A tryptophan on one strand of the target, menaquinone-dependent protoporphyrinogen oxidase from Kribbella, marks the site this antibody Fv faces, along with a proline-rich loop and the last helix. All structures and outcomes here are a structural model's predictions, plausible but untested by experiment.

Target: MTVLITYATKMGATASIAAAIGVELRAAGFTVDVHELGAVQAVTPYDAVILGSAIYQGRWLPEAVRFLRRHERQLRTRRVWLFHSGPIGTGSRPDQPVPADVARLAREIGAPPVKTFAGDLQPDAVLHHADLERLVGDSRDWQDVRAWSHHIATALETPPAD

Starting Fv: VH: QVQLVQSGAEVKKPGSSVKVSCKASGYTFTRYLISWVRQAPGQGLEWIGGIGTRFGRTNYNAKFQGRVTITVDKSTTTAYMELSSLRSEDTAVYFCARSSAKKYYPGLAVWGQGTTVTVSS VL: DIQMTQSPSSLSASVGDRVTITCKASQSVDMVLAWYQQKPGKAPKFLIYAGSSLHSGVPDRFSGSGSGTDFTLTISSLQPEDFATYFCQQDYNPPWTFGQGTKLEIK

Numbering is sequential along each chain. Binder residues carry VH or VL, and unprefixed residues are the target's. The baseline is the best design so far.

VH S99P + VL D91G edits CDR-H3 and CDR-L3 residues that only graze T158 and H151, respectively. The pair yields a far looser predicted binder, with no reliable pose. Such faint contacts don't explain that, though a rigid proline or a flexible glycine could distort the loops.

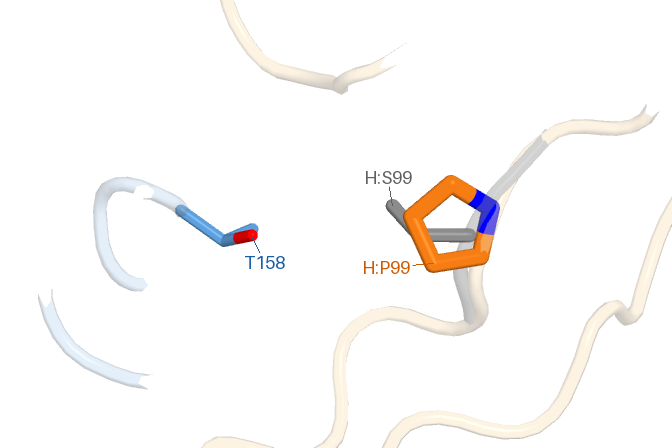
VH S99P near T158, overlaid on the baseline pose, with the old side chain gray, the new one orange and target residues blue. Here and below, any dashes link polar atoms that lie close in one sampled model; the text follows the consensus of the predictions, so the two can differ.

VH R31N + VH P106N replaces a CDR-H1 arginine that hydrogen-bonds to the P160 backbone, touches A161 and pairs with D162, plus a CDR-H3 proline grazing T154. This form is predicted to perform better and becomes the baseline. VH N31 rests on P159, VH N106 skims T154 and A155, and VL M31 gains P113. The loops may settle more comfortably, but neither edit can be credited alone.

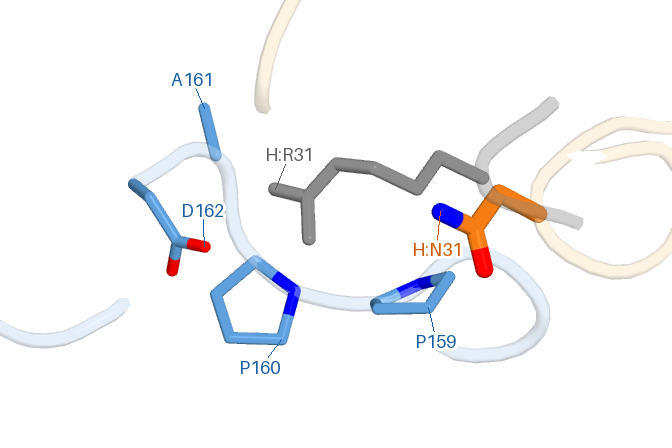
VH R31N beside P159, P160, A161 and D162.

VL D30F + VL Y92L changes a CDR-L1 aspartate salt-bridged to K115 and a CDR-L3 tyrosine lying against A147, W148 and H151. Predicted affinity is far lower. VL F30 covers P113, V114 and K115, while VL L92 keeps only H151. Losing the charge pair, the ring's broad helix contact, or both is the likely cost.

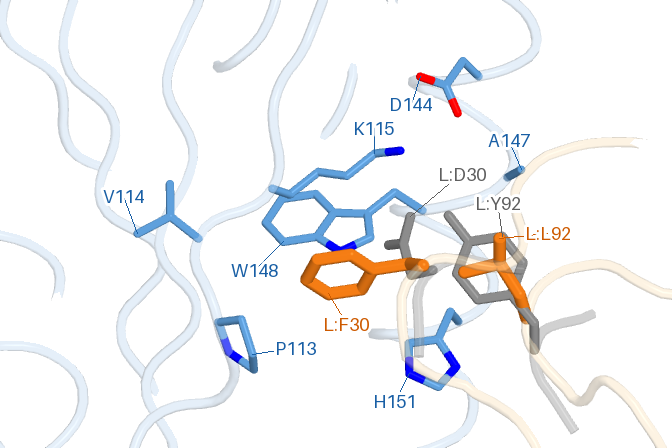
VL D30F + VL Y92L with P113, K115, A147, W148 and H151.

VH G52K puts a long side chain on a CDR-H2 glycine that hardly reaches E157. The modelled interaction stays about as strong, so the baseline stands. The lysine lies against E157 and bonds to its backbone, perhaps offset by losses that include the VL D30 salt bridge.

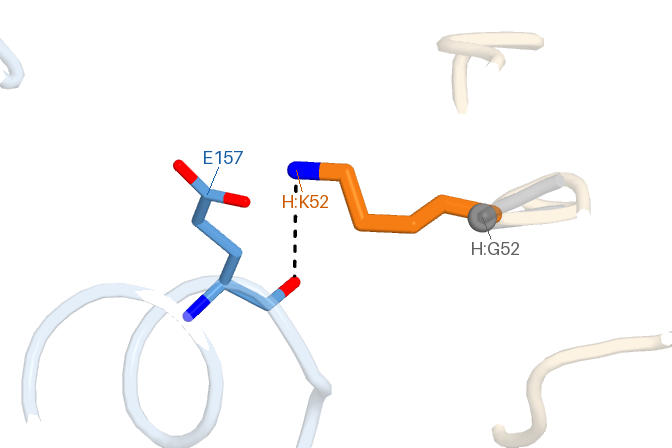
VH G52K at E157, with the baseline overlaid on the variant's pose.

VH Y104S removes a CDR-H3 ring that nestles among R79, V80, W81, A111 and P112 and hydrogen-bonds to the V80 backbone. It is computed to be binding-neutral and isn't kept. Serine bonds to the G110 backbone and the pose shifts, bringing VH L33 onto T154 and giving VH T53 and VH R54 backbone bonds to E157. Those gains may compensate for the ring.

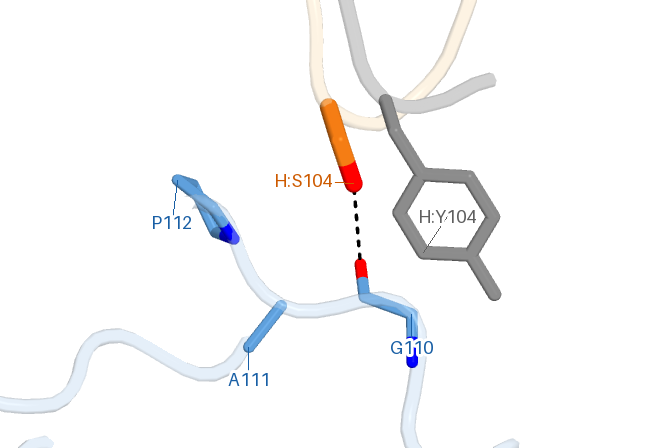
VH Y104S near G110, A111 and P112, with the baseline overlaid on the variant's pose.

VL N93I replaces a CDR-L3 asparagine that touches A147 and hydrogen-bonds to its backbone. The edit yields a looser predicted binder. Isoleucine still touches A147, but its side chain cannot hydrogen-bond, and it probably adds too little packing in return.

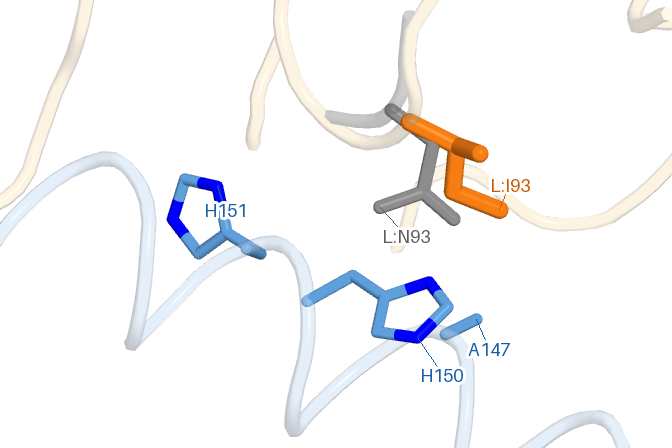
VL N93I beside A147, H150 and H151.

VL N93F puts a ring in place of that same asparagine at A147. This form is predicted to perform on a par with the baseline, which stays. Phenylalanine reaches H150 as well as A147, and VL Y92 gains bonds to K115 and D144. Together these may balance the lost hydrogen bonds and VL D30 salt bridge.

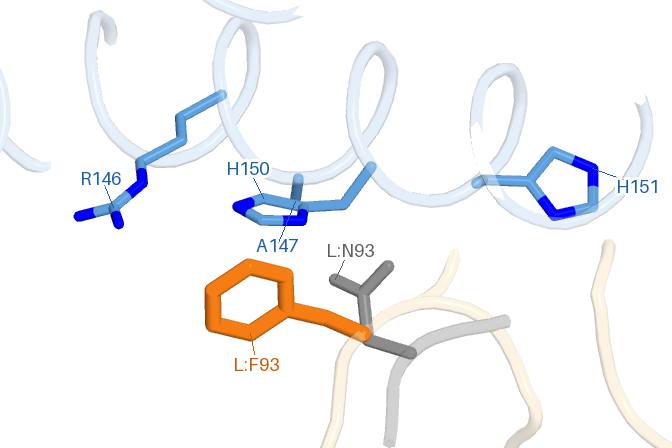
VL N93F with R146, A147, H150 and H151.

VH Y104I + VH N106Y changes the tyrosine beside W81 and the asparagine skimming T154 and A155. Predicted affinity is similar, and neither edit is kept. VH I104 touches only A111 and P112, while VH Y106 meets H151 and A155. The pose again shifts to make CDR-H2 backbone bonds with E157, plausibly helping to cover the loss.

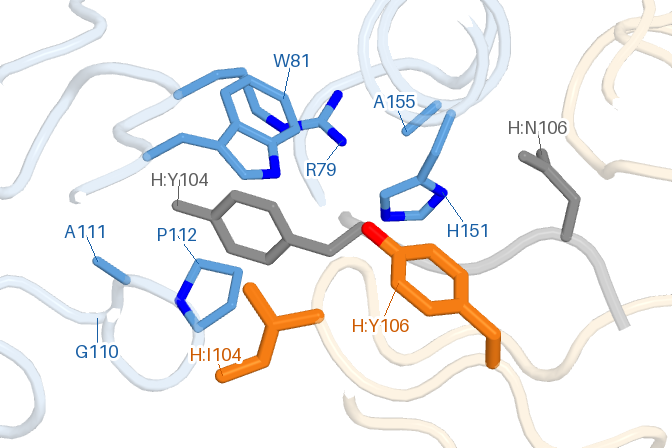
VH Y104I + VH N106Y with W81, A111, P112, H151 and A155.

VH Y104M + VL Y92Q replaces the tyrosines against W81 and W148, respectively. Once both edits are in, the modelled interaction weakens sharply, and no dependable pose emerges. Giving up two aromatic contacts together may leave too little to seat the Fv.

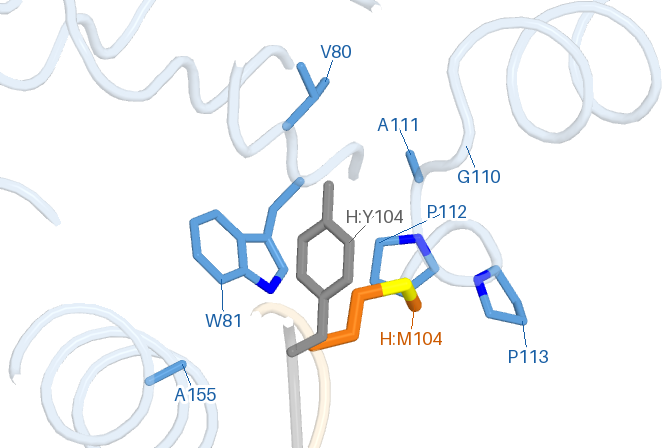
VH Y104M overlaid on the baseline pose near V80, W81, A111 and P112.

VH Y104W enlarges the residue that sits against W81 and bonds to the V80 backbone. It is a large predicted loss for binding, and the Fv cannot be placed with confidence. Since serine is tolerated here, the indole's bulk or shape is a likelier cause than the missing V80 bond.

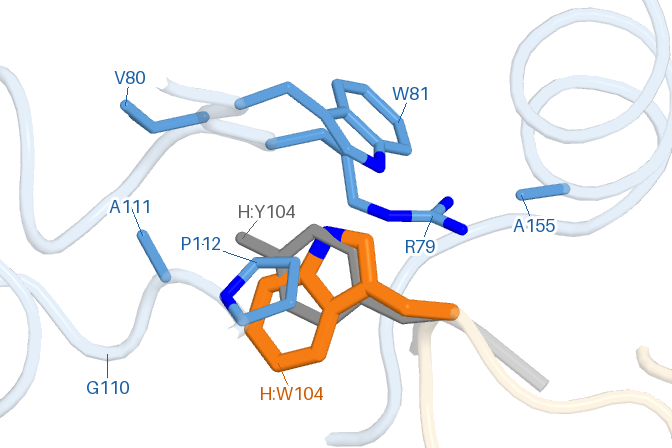
VH Y104W among R79, V80, W81, A111 and P112.

VH Y104L + VL Y92L puts leucines in place of the tyrosines on W81 and W148. This yields a far looser binder in the model. The Fv docks differently, with VH L104 on A19, G22, V23 and V34, and VL L92 grazing R26. The leucines apparently cannot hold the original site.

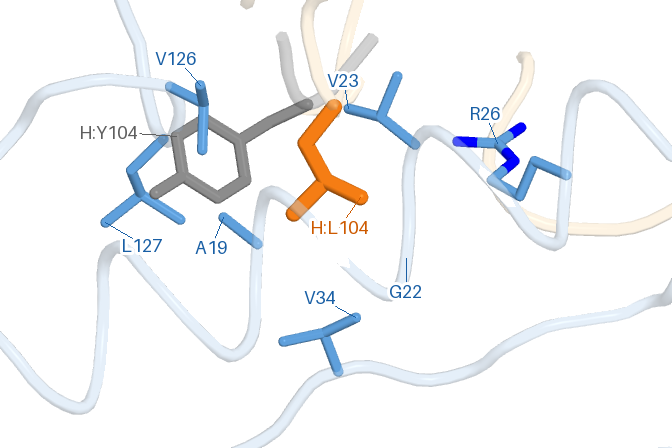
VH Y104L near A19, G22, V23, R26 and V34, with the baseline overlaid on the variant's pose.

VL M31W + VL N93D edits the CDR-L1 methionine on P113 and the asparagine bonded to A147. This form is predicted to outperform the baseline and replaces it. VL W31 spreads over P112 and P113, while VL D93 takes over the K115 salt bridge from VL D30, despite the like charge of D144 nearby. The pose shifts, adding VH L33 on T154 and CDR-H2 backbone bonds to E157. Aromatic rings suit prolines, but either edit or the shift could supply the gain.

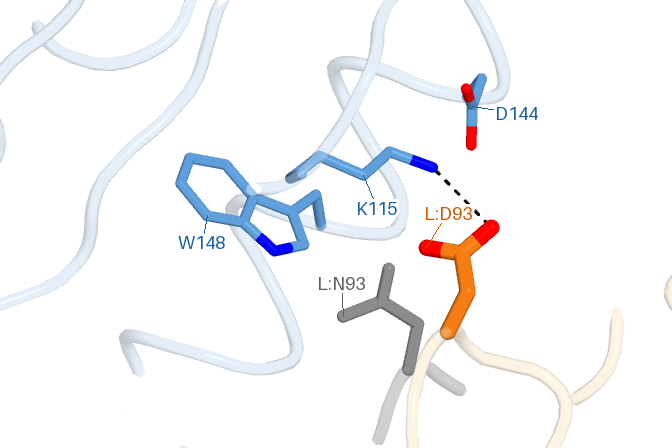
VL N93D with K115, D144 and W148, the previous baseline overlaid on the variant's pose.

VH A101D + VH Y104H changes a CDR-H3 alanine grazing A161 and the tyrosine still bonded to V80. Predicted affinity is lower. VH D101 remains at the fringe, and VH H104 touches R79, W81, G110 and P112 without the V80 bond. That loss may go uncompensated here, or the unpaired aspartate may be costly.

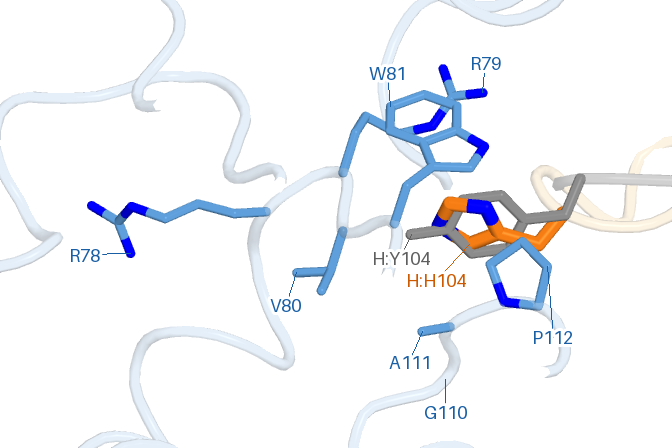
VH Y104H among R79, V80, W81, G110 and P112.

VL D30Y replaces an aspartate that now only touches P113. With this edit the modelled interaction strengthens, and the variant becomes the baseline. Tyrosine keeps P113 and extends to V98. With no salt bridge left to sacrifice, a ring probably suits this nonpolar patch better than a carboxylate.

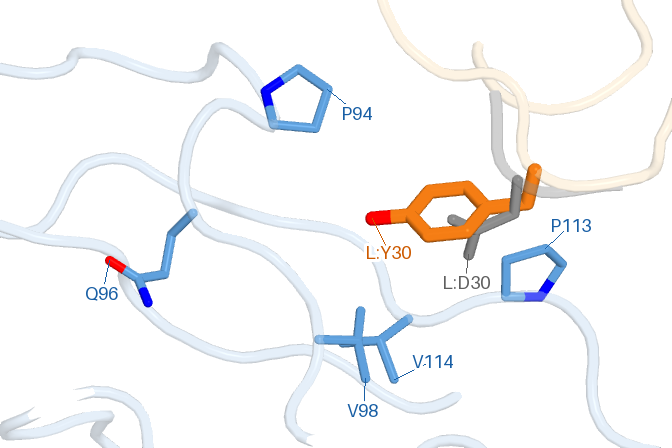
VL D30Y with P94, Q96, V98, P113 and V114.

VH R57F + VL Q27T removes a CDR-H2 arginine that pairs with E157, bonds to the A28 backbone and touches F30 and A153, plus a CDR-L1 glutamine on P94. The pair is a predicted loss for binding. VH F57 contacts A28, H150, A153 and T154, while VL T27 only brushes R93. The ring likely cannot repay the arginine's polar bonds, though losing P94 may also count.

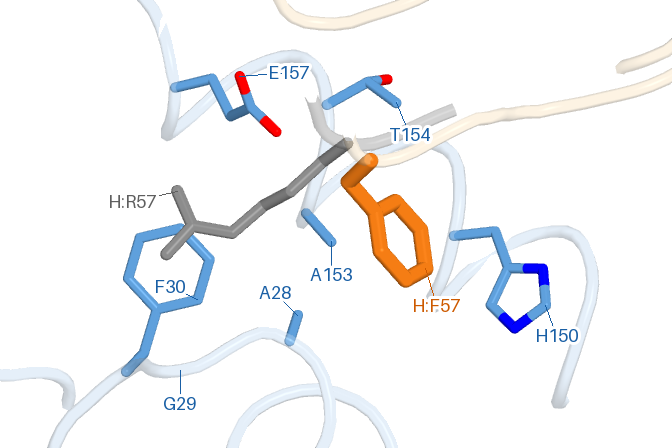
VH R57F with A28, F30, H150, A153, T154 and E157.

VH N31M swaps the asparagine resting on P159. It yields a predicted binder equivalent to the baseline and isn't kept. Methionine touches the same proline, suggesting that this contact needs no amide.

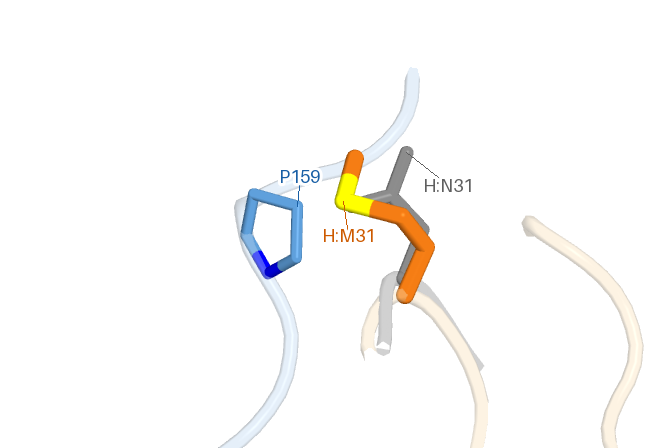
VH N31M beside P159.

VL W31Y + VL D93N changes the tryptophan on R107, P112 and P113 and the aspartate paired with K115. This form is expected to perform on a par with the baseline, which stays. VL Y31 keeps R107 and P113, and VL N93 hydrogen-bonds to both K115 and D144. Losing the salt bridge may be balanced by relief from repulsion at D144.

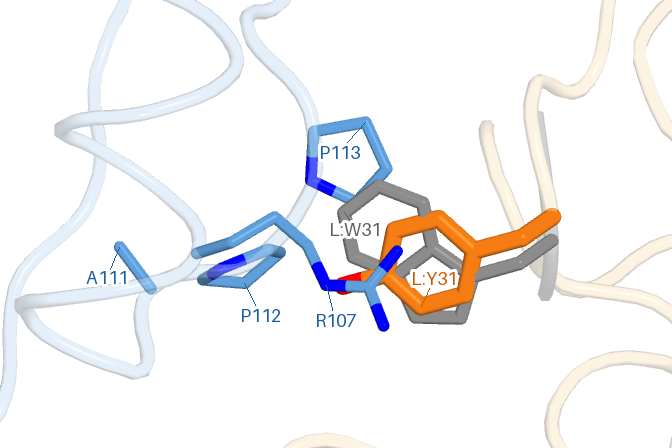
VL W31Y with R107, A111, P112 and P113.

The best design overall carries VH R31N + VH P106N + VL D30Y + VL M31W + VL N93D, and it is predicted to bind far better than the start.

Final Fv: VH: QVQLVQSGAEVKKPGSSVKVSCKASGYTFTNYLISWVRQAPGQGLEWIGGIGTRFGRTNYNAKFQGRVTITVDKSTTTAYMELSSLRSEDTAVYFCARSSAKKYYNGLAVWGQGTTVTVSS VL: DIQMTQSPSSLSASVGDRVTITCKASQSVYWVLAWYQQKPGKAPKFLIYAGSSLHSGVPDRFSGSGSGTDFTLTISSLQPEDFATYFCQQDYDPPWTFGQGTKLEIK

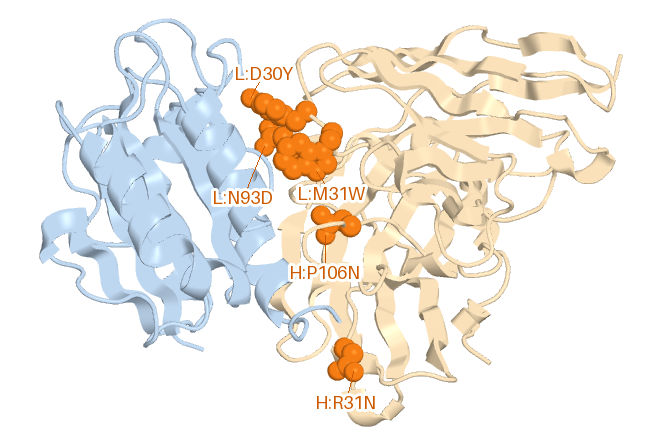
The final complex, with the target pale blue, the binder pale orange and side chains that differ from the start as orange spheres.

For this target, the predictions favor aromatics over the proline-rich loop: tyrosine at VL 30 for V98 and P113, and tryptophan at VL 31. They also favor a polar partner for K115, here VL D93, although VL Y31 with VL N93 serves about equally. Tyrosine looks worth keeping at VL 92, where it ends up on P113 and V114. Every variant replacing it fares far worse, though always alongside another edit.

On VH, the modelled interface rests on CDR-H2 backbone bonds and the VH R57 salt bridge to E157, VH L33 on T154, and VH Y104 beside W81. A smaller residue at VH 104 can be tolerated when the pose adjusts, and asparagine or methionine suits VH 31. The predictions argue against tryptophan at VH 104, isoleucine at VL 93, the VH S99P + VL D91G pair, and removing VH Y104 and VL Y92 together.